Mutating an antibody against a Bdellovibrio DUF1871 protein

The target is a DUF1871 family protein from Bdellovibrio sp. Its binding site spans helices and loops, combining acidic side chains, hydrophobic patches and an arginine.

Target sequence: MKANDEVKNILMNDWDPIGIKANAKAKAEYDQYALRIVGMLYNGTTLDKLVKYLDSVVTEDLGLPSNRNKSIEVSKKLLAINL

Starting antibody variable domains: VH: EVQLVQSGPELKKPGASVKVSCKASGYFFIIFAMNWVRQAPGQGLEWMGWISTYTGKPTYADDFKGRFVFSLDTSVSTAYLQISSLKAEDTAVYYCERPGPNNNWGQGTLVTVSS VL: DIQVTQSPSSLSASVGDRVTITCITSTDVGENLNWYQQKPGKVPKLLISGAFFLEPGVPSRFSGSGSGTDFTLTISSLQPEDVATYYCLQKKNGRRTFGQGTKVEIK

A model of the two together, with the target as the first chain:
Amino acid sequence: MKANDEVKNILMNDWDPIGIKANAKAKAEYDQYALRIVGMLYNGTTLDKLVKYLDSVVTEDLGLPSNRNKSIEVSKKLLAINL
Amino acid sequence: EVQLVQSGPELKKPGASVKVSCKASGYFFIIFAMNWVRQAPGQGLEWMGWISTYTGKPTYADDFKGRFVFSLDTSVSTAYLQISSLKAEDTAVYYCERPGPNNNWGQGTLVTVSS
Amino acid sequence: DIQVTQSPSSLSASVGDRVTITCITSTDVGENLNWYQQKPGKVPKLLISGAFFLEPGVPSRFSGSGSGTDFTLTISSLQPEDVATYYCLQKKNGRRTFGQGTKVEIK
């Protein structure tokens, strides 16, 4: 799906909180987050909901400190995708 | 195919120590944190805490500060739970759990503490 | 820390019945609420994440709703294989709290 590919690219190139974009063996690790985000976009999500989701992934799944500024930047790019 | 395989059951006496292992496969270990969850016989789930596999920094729930230690060996994609000075009330099944997409649980490790 | 109260503690219903389970948190957790199913003798299984997102492979008779402090898990038509204990989990500020569990049985 075109939207799914755009979301995957944003997550790998602009978000990438673990820093895995140069690791060819790890490129699929964000794909399930991309599927969730595509679902959110098609259901009419908001900037605030995307920011909270991305920040919660960083802190709750990845065990890293919050990076709210990055979550805001990435969420704006995600909302700009033409569905 | 995220898999978490835990070490086998343990029978221990009060005052002893135990180390439970949780070997991960099917994903890159350092991407996702590892949770530890306790379930005493016939009881509900209790979150014990977690460890960042990227930084190695543990976080413990308040009731699990002290005798409980989380650690890692990233070279073999394994998380560990060590319990010291075992008490009868430590008898429980201990689970490791990987959060996020493709969430999965280890099969559980029964630790029995009996005199 | 954040307290989580789950109700009822147990229920018994007939096949085909609509079942609801509630979870109330002591503070606003937004949508950071998961639901787990634990069948007898089995490990827990994640059913719903983010209050309402159905995990892959979970039957569509399961749904979640709510945000903030009040959350509901619904089984629209109870099936024999749904006999289990259900737990909610809040996840906020790097900490987690399970509800006490709801044991679901068939009459």

All structures and binding outcomes here are computed, not measured. Numbering is sequential along each chain. Antibody residues are marked heavy or light, and the rest belong to the target.

At the start, heavy CDR1 lies across E29, Y33 and D61, while heavy CDR2 meets I18, G63 and L64. The light chain reaches R36 and E60. Each round mutates the parent, the best design so far.

Round 1 changes P to R at heavy position 99 and Y to P at heavy 54. Here's what the pair does to this binder: it lowers predicted affinity. Heavy R99 keeps the proline's contact with D61 and adds a salt bridge and hydrogen bond to E60. However, heavy P54 loses the tyrosine's packing on I18, and heavy W50 leaves T59 and E60. These losses may outweigh the new bonds. The parent stays.

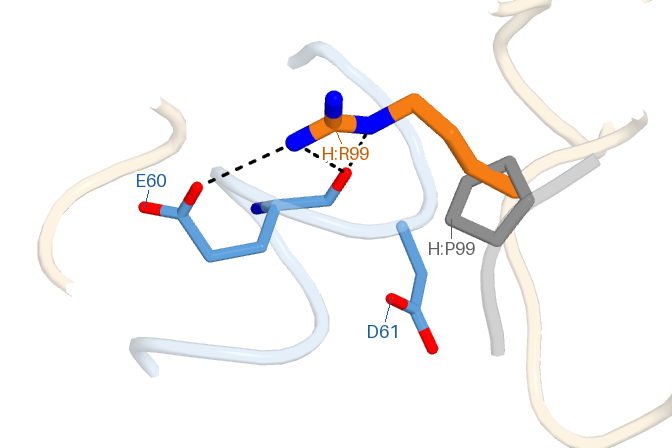
Heavy P to R at position 99 beside E60 and D61, with the old side chain gray, the new one orange and target residues blue. Throughout, dashed lines are the polar contacts of just the one model drawn; the description keeps to bonds found in a majority of the models.

Round 2 changes A to F at heavy position 33 and F to E at light 53. Given these mutations, the model would expect greatly diminished binding. In the parent, heavy A33 hydrogen-bonds to D61, backbone to backbone, and light F53 rests against R36. The variant has no reliable pose, so crowding by the new ring is only a guess. Both mutations are dropped.

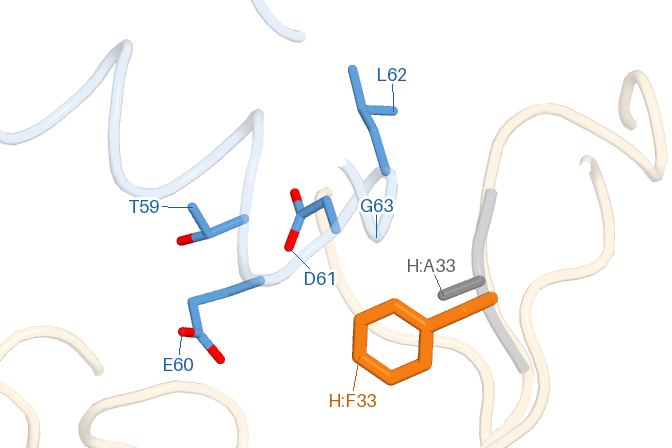
Heavy A to F at position 33, with target residues T59 through G63.

Round 3 changes S to F at heavy position 52 and P to R at heavy 99. In this variant, the binder's predicted hold is far weaker, and its placement is uncertain. Heavy S52 normally hydrogen-bonds to the G63 backbone. Phenylalanine cannot do that and may not fit, although its effect cannot be separated from that of replacing the proline against D61. The parent stays.

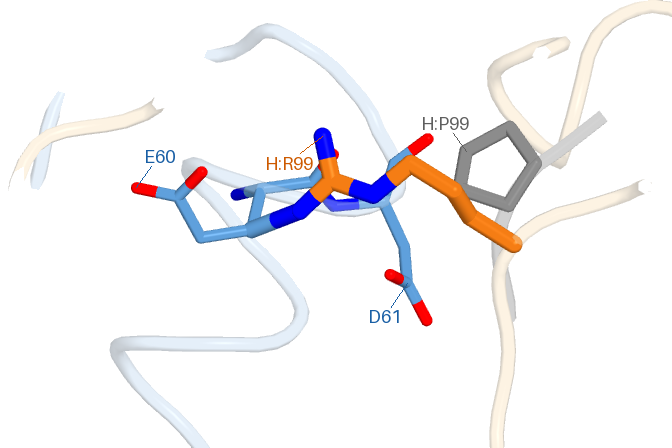
Heavy P to R at position 99, with E60 and D61.

Round 4 changes N to D at heavy position 102 and S to K at light 49. Once these are introduced, the antibody is predicted to become a weaker binder. Heavy 102 only grazes Q32 either way. Light 49, a framework position, trades its hydrogen bond to R36 for a salt bridge to D61. Light K91 gains a bridge to E60, but light G94 loses its backbone bond there. Extra salt bridges evidently do not guarantee a gain, and the pair is dropped.

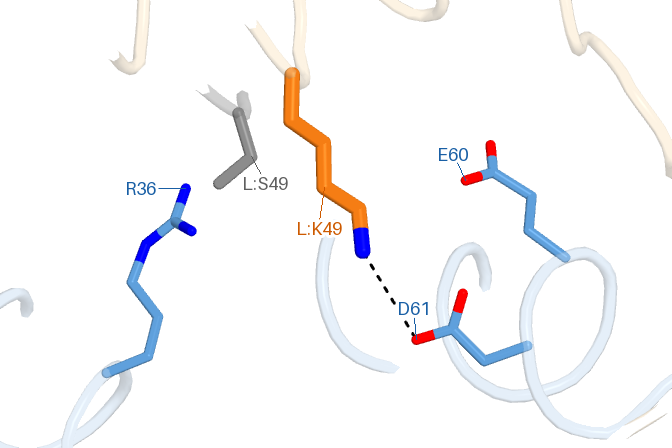
Light S to K at position 49, with R36, E60 and D61.

Round 5 changes F to L at heavy position 32 and G to L at heavy 100. Together they lower predicted affinity. Heavy L100 engages Y33 and D61, which the glycine only brushes. But heavy L32 touches I18 instead of the ring's partners, Y33, D61 and L62, and the backbone bond from heavy A33 to D61 disappears. The aromatic ring may help seat this loop. The parent stays.

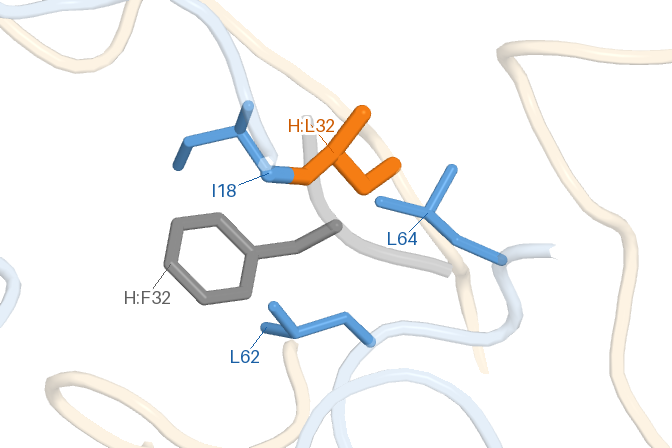
Heavy F to L at position 32, with I18, L62 and L64, and the parent overlaid on the new pose.

Round 6 changes F to D at heavy position 28 and R to I at light 96. Given this pair, expected binding is greatly diminished. Heavy D28 gives up packing on A26 and E29 and brings a negative charge toward that glutamate. Light I96 loses the arginine's salt bridge and hydrogen bond to E60. Two separate footholds appear to go at once, and neither mutation is kept.

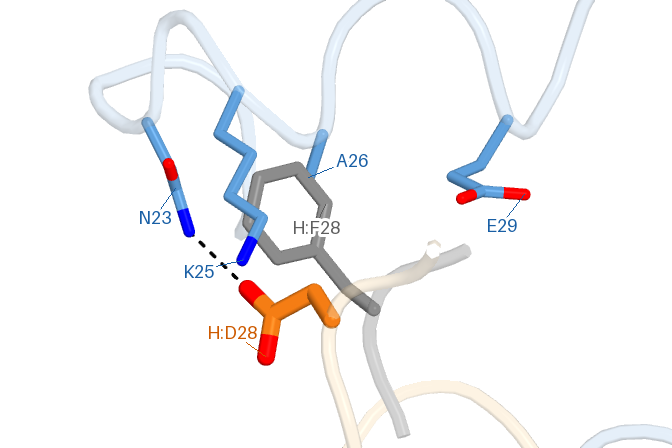
Heavy F to D at position 28, with N23, K25, A26 and E29.

Round 7 changes K to Y at light position 91 and K to R at light 92. In this variant, the modelled hold on the target is about the same. Light Y91 lies against E60 as the lysine does, and light 92 remains at the fringe of that residue. Similar contacts fit a similar result, and the parent stays.

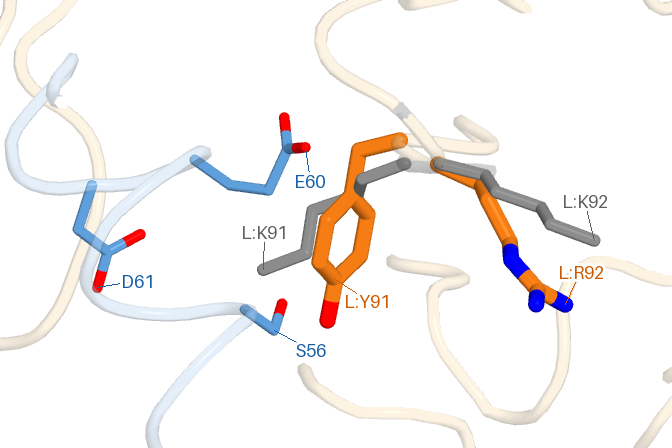
Light K to Y at position 91 and K to R at 92, with S56, E60 and D61.

Round 8 changes P to Y at heavy position 101 and R to Y at light 96. Once both are in place, the antibody becomes a weaker binder in the model. Heavy Y101 retains the proline's contact with Q32 but loses Y33. Light Y96 touches E60 without the arginine's charge pairing or hydrogen bond, and light G94 loses its bond to E60 too. Packing seems a poor substitute for these polar contacts. Both mutations are dropped.

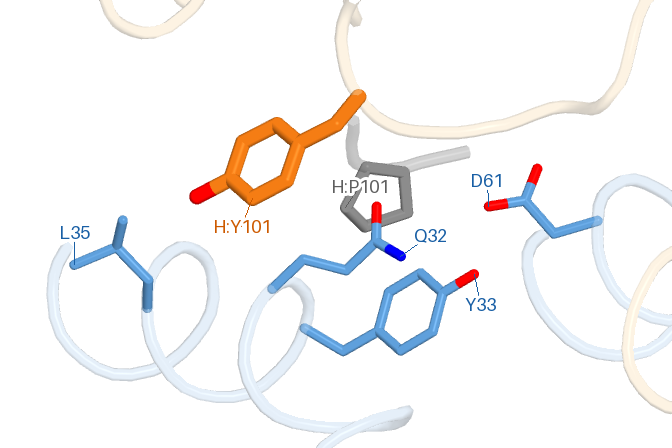
Heavy P to Y at position 101, with Q32, Y33, L35 and D61.

Round 9 changes Y to R at heavy position 54 and T to I at heavy 55. Here's what they do: they raise predicted affinity. Heavy R54 preserves packing on I18 and L64 and adds a hydrogen bond to the I18 backbone. Arginine's long stem can cover hydrophobic residues while its tip reaches a carbonyl. That plausibly explains the gain, though heavy 55, which skims L64 before and after, may contribute. This variant becomes the parent.

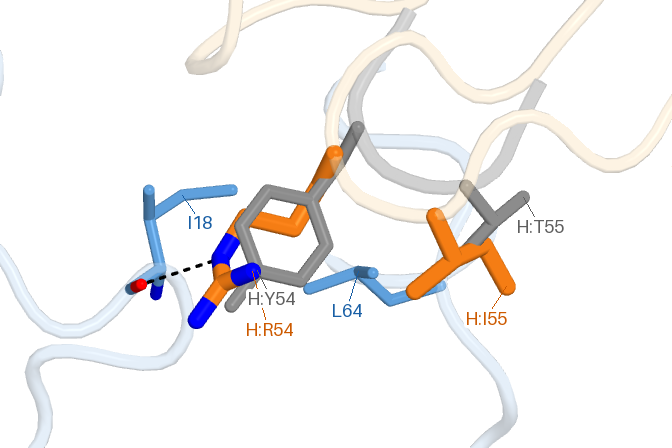
Heavy Y to R at position 54 and T to I at 55, with I18 and L64.

Round 10 changes Y to R at heavy position 27 and F to E at light 53. Given these, the model expects sharply diminished binding. Heavy Y27 only brushes E29, whereas heavy R27 sits near K25, where like charges may repel. Light E53 still lies against R36 but forms no salt bridge. Elsewhere, heavy I31 loses E29, and heavy F32 loses Y33 and D61. The parent stays.

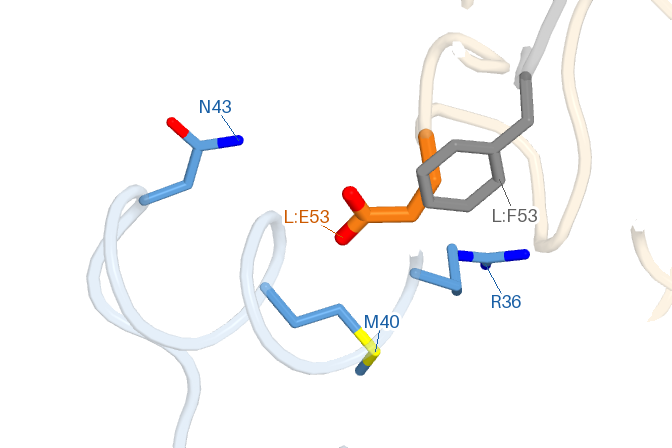
Light F to E at position 53, with R36, M40 and N43.

Round 11 changes F to Y at heavy position 28 and G to Y at heavy 100. In this variant, the predicted hold is weaker. Heavy Y28 shifts some packing from E29 to I20 and adds a hydrogen bond to N23. Heavy Y100 replaces glancing contacts with packing on Q32 and Y33 and a bond to the Q32 backbone. These contacts do not explain the decline. Neither mutation is kept.

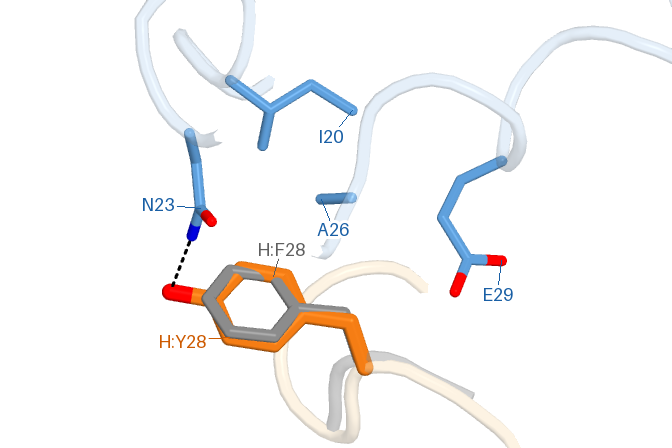
Heavy F to Y at position 28, with I20, N23, A26 and E29.

Round 12 changes F to Y at light position 53 and K to R at light 91. Once they are introduced, the antibody is predicted to become a tighter binder. Light Y53 keeps a ring against R36. Light R91 forms a salt bridge with D61, whereas the lysine simply rests on E60. Arginine's broad charged tip may suit this acidic pair, although neither mutation is tested alone. Both enter the parent.

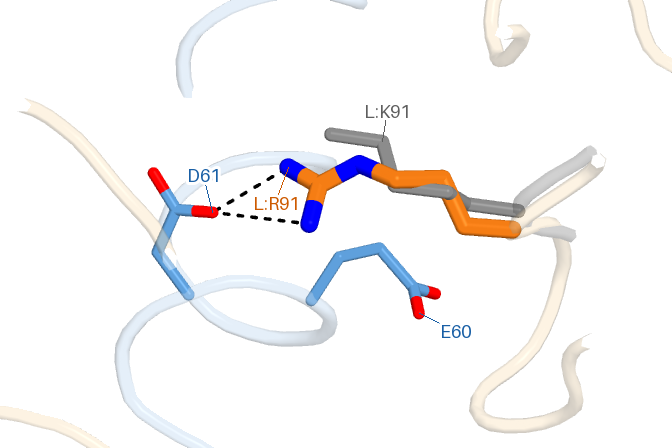
Light K to R at position 91, with E60 and D61.

Round 13 changes G to N at light position 94 and R to S at light 96. The effect is to lower predicted affinity. Light N94 preserves the backbone bond to E60, but light S96 loses the arginine's grip on it, and light N93 loses its backbone bond there. Serine is probably too short, as well as uncharged. The parent stays.

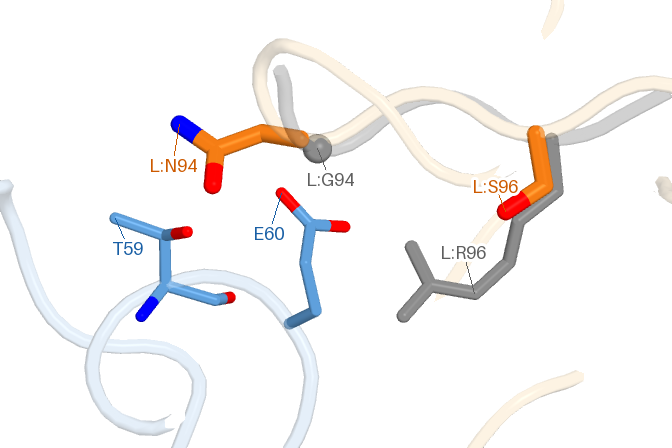
Light G to N at position 94 and R to S at 96, with T59 and E60.

Round 14 changes Y to H at heavy position 27 and N to T at light 32. Given this pair, the model would expect much poorer binding. Heavy 27 shifts its faint contact from E29 to K25, and light 32 stops brushing S56. Light R91 gains a bridge to E60, but bonds from heavy F28 to E29, light E55 to R36 and light N93 to E60 vanish. These peripheral residues may support the loops indirectly. Both mutations are dropped.

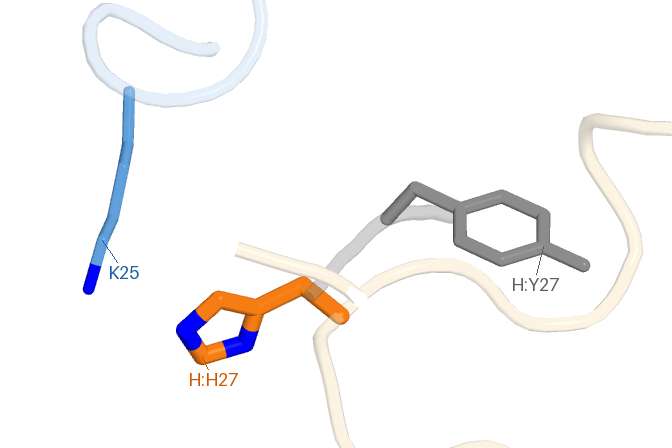
Heavy Y to H at position 27, with K25 and the parent overlaid on the new pose.

Round 15 changes I to T at heavy position 30 and W to H at heavy 50. In this variant, the predicted hold is stronger. Heavy 30 hardly reaches I18 either way, and heavy H50 only grazes T59 and G63, where tryptophan packs against G63. The heavy F28 bond to E29, heavy I55 contact with L64 and light E55 bridge to R36 are lost, so contacts leave the gain unexplained. Both mutations are kept.

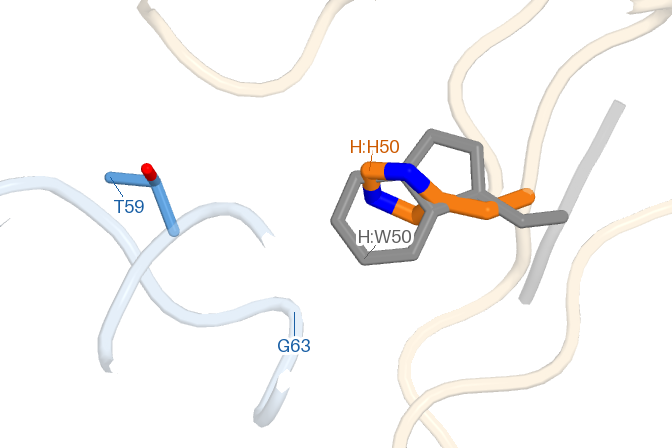
Heavy W to H at position 50, with T59 and G63.

The best design carries heavy T30, H50, R54 and I55 with light Y53 and R91, and is predicted to bind far better than the start.

Final sequence: VH: EVQLVQSGPELKKPGASVKVSCKASGYFFTIFAMNWVRQAPGQGLEWMGHISTRIGKPTYADDFKGRFVFSLDTSVSTAYLQISSLKAEDTAVYYCERPGPNNNWGQGTLVTVSS VL: DIQVTQSPSSLSASVGDRVTITCITSTDVGENLNWYQQKPGKVPKLLISGAFYLEPGVPSRFSGSGSGTDFTLTISSLQPEDVATYYCLQRKNGRRTFGQGTKVEIK

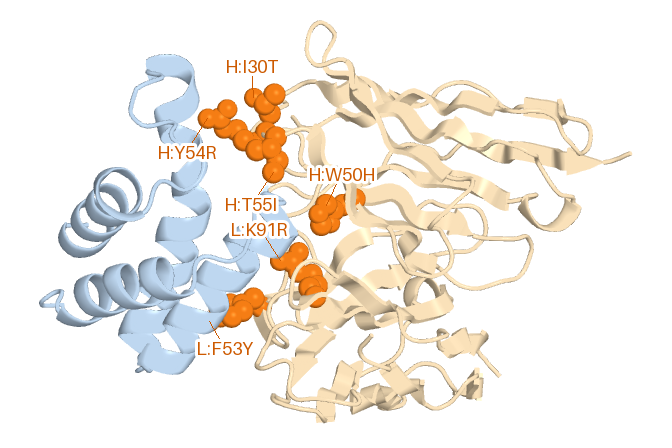
The final complex, with the target pale blue, the antibody pale orange and mutated side chains as orange spheres.

The predictions favor arginines at light 91 and 96 facing D61 and E60, supported by backbone bonds from heavy A33 and light N93 and G94. They favor hydrophobic packing from heavy F28, I31 and F32, a small hydrogen-bonding residue at heavy 52, and a long side chain that both packs and donates a hydrogen bond at heavy 54. Beside R36, they favor serine at light 49 and an aromatic ring at light 53.

They disfavor replacing light R96 or heavy Y27, placing acids at heavy 28 or light 53, and adding bulk at heavy 33, 52 or 99 through 101. Because the mutations come in pairs, each single-position preference remains an inference.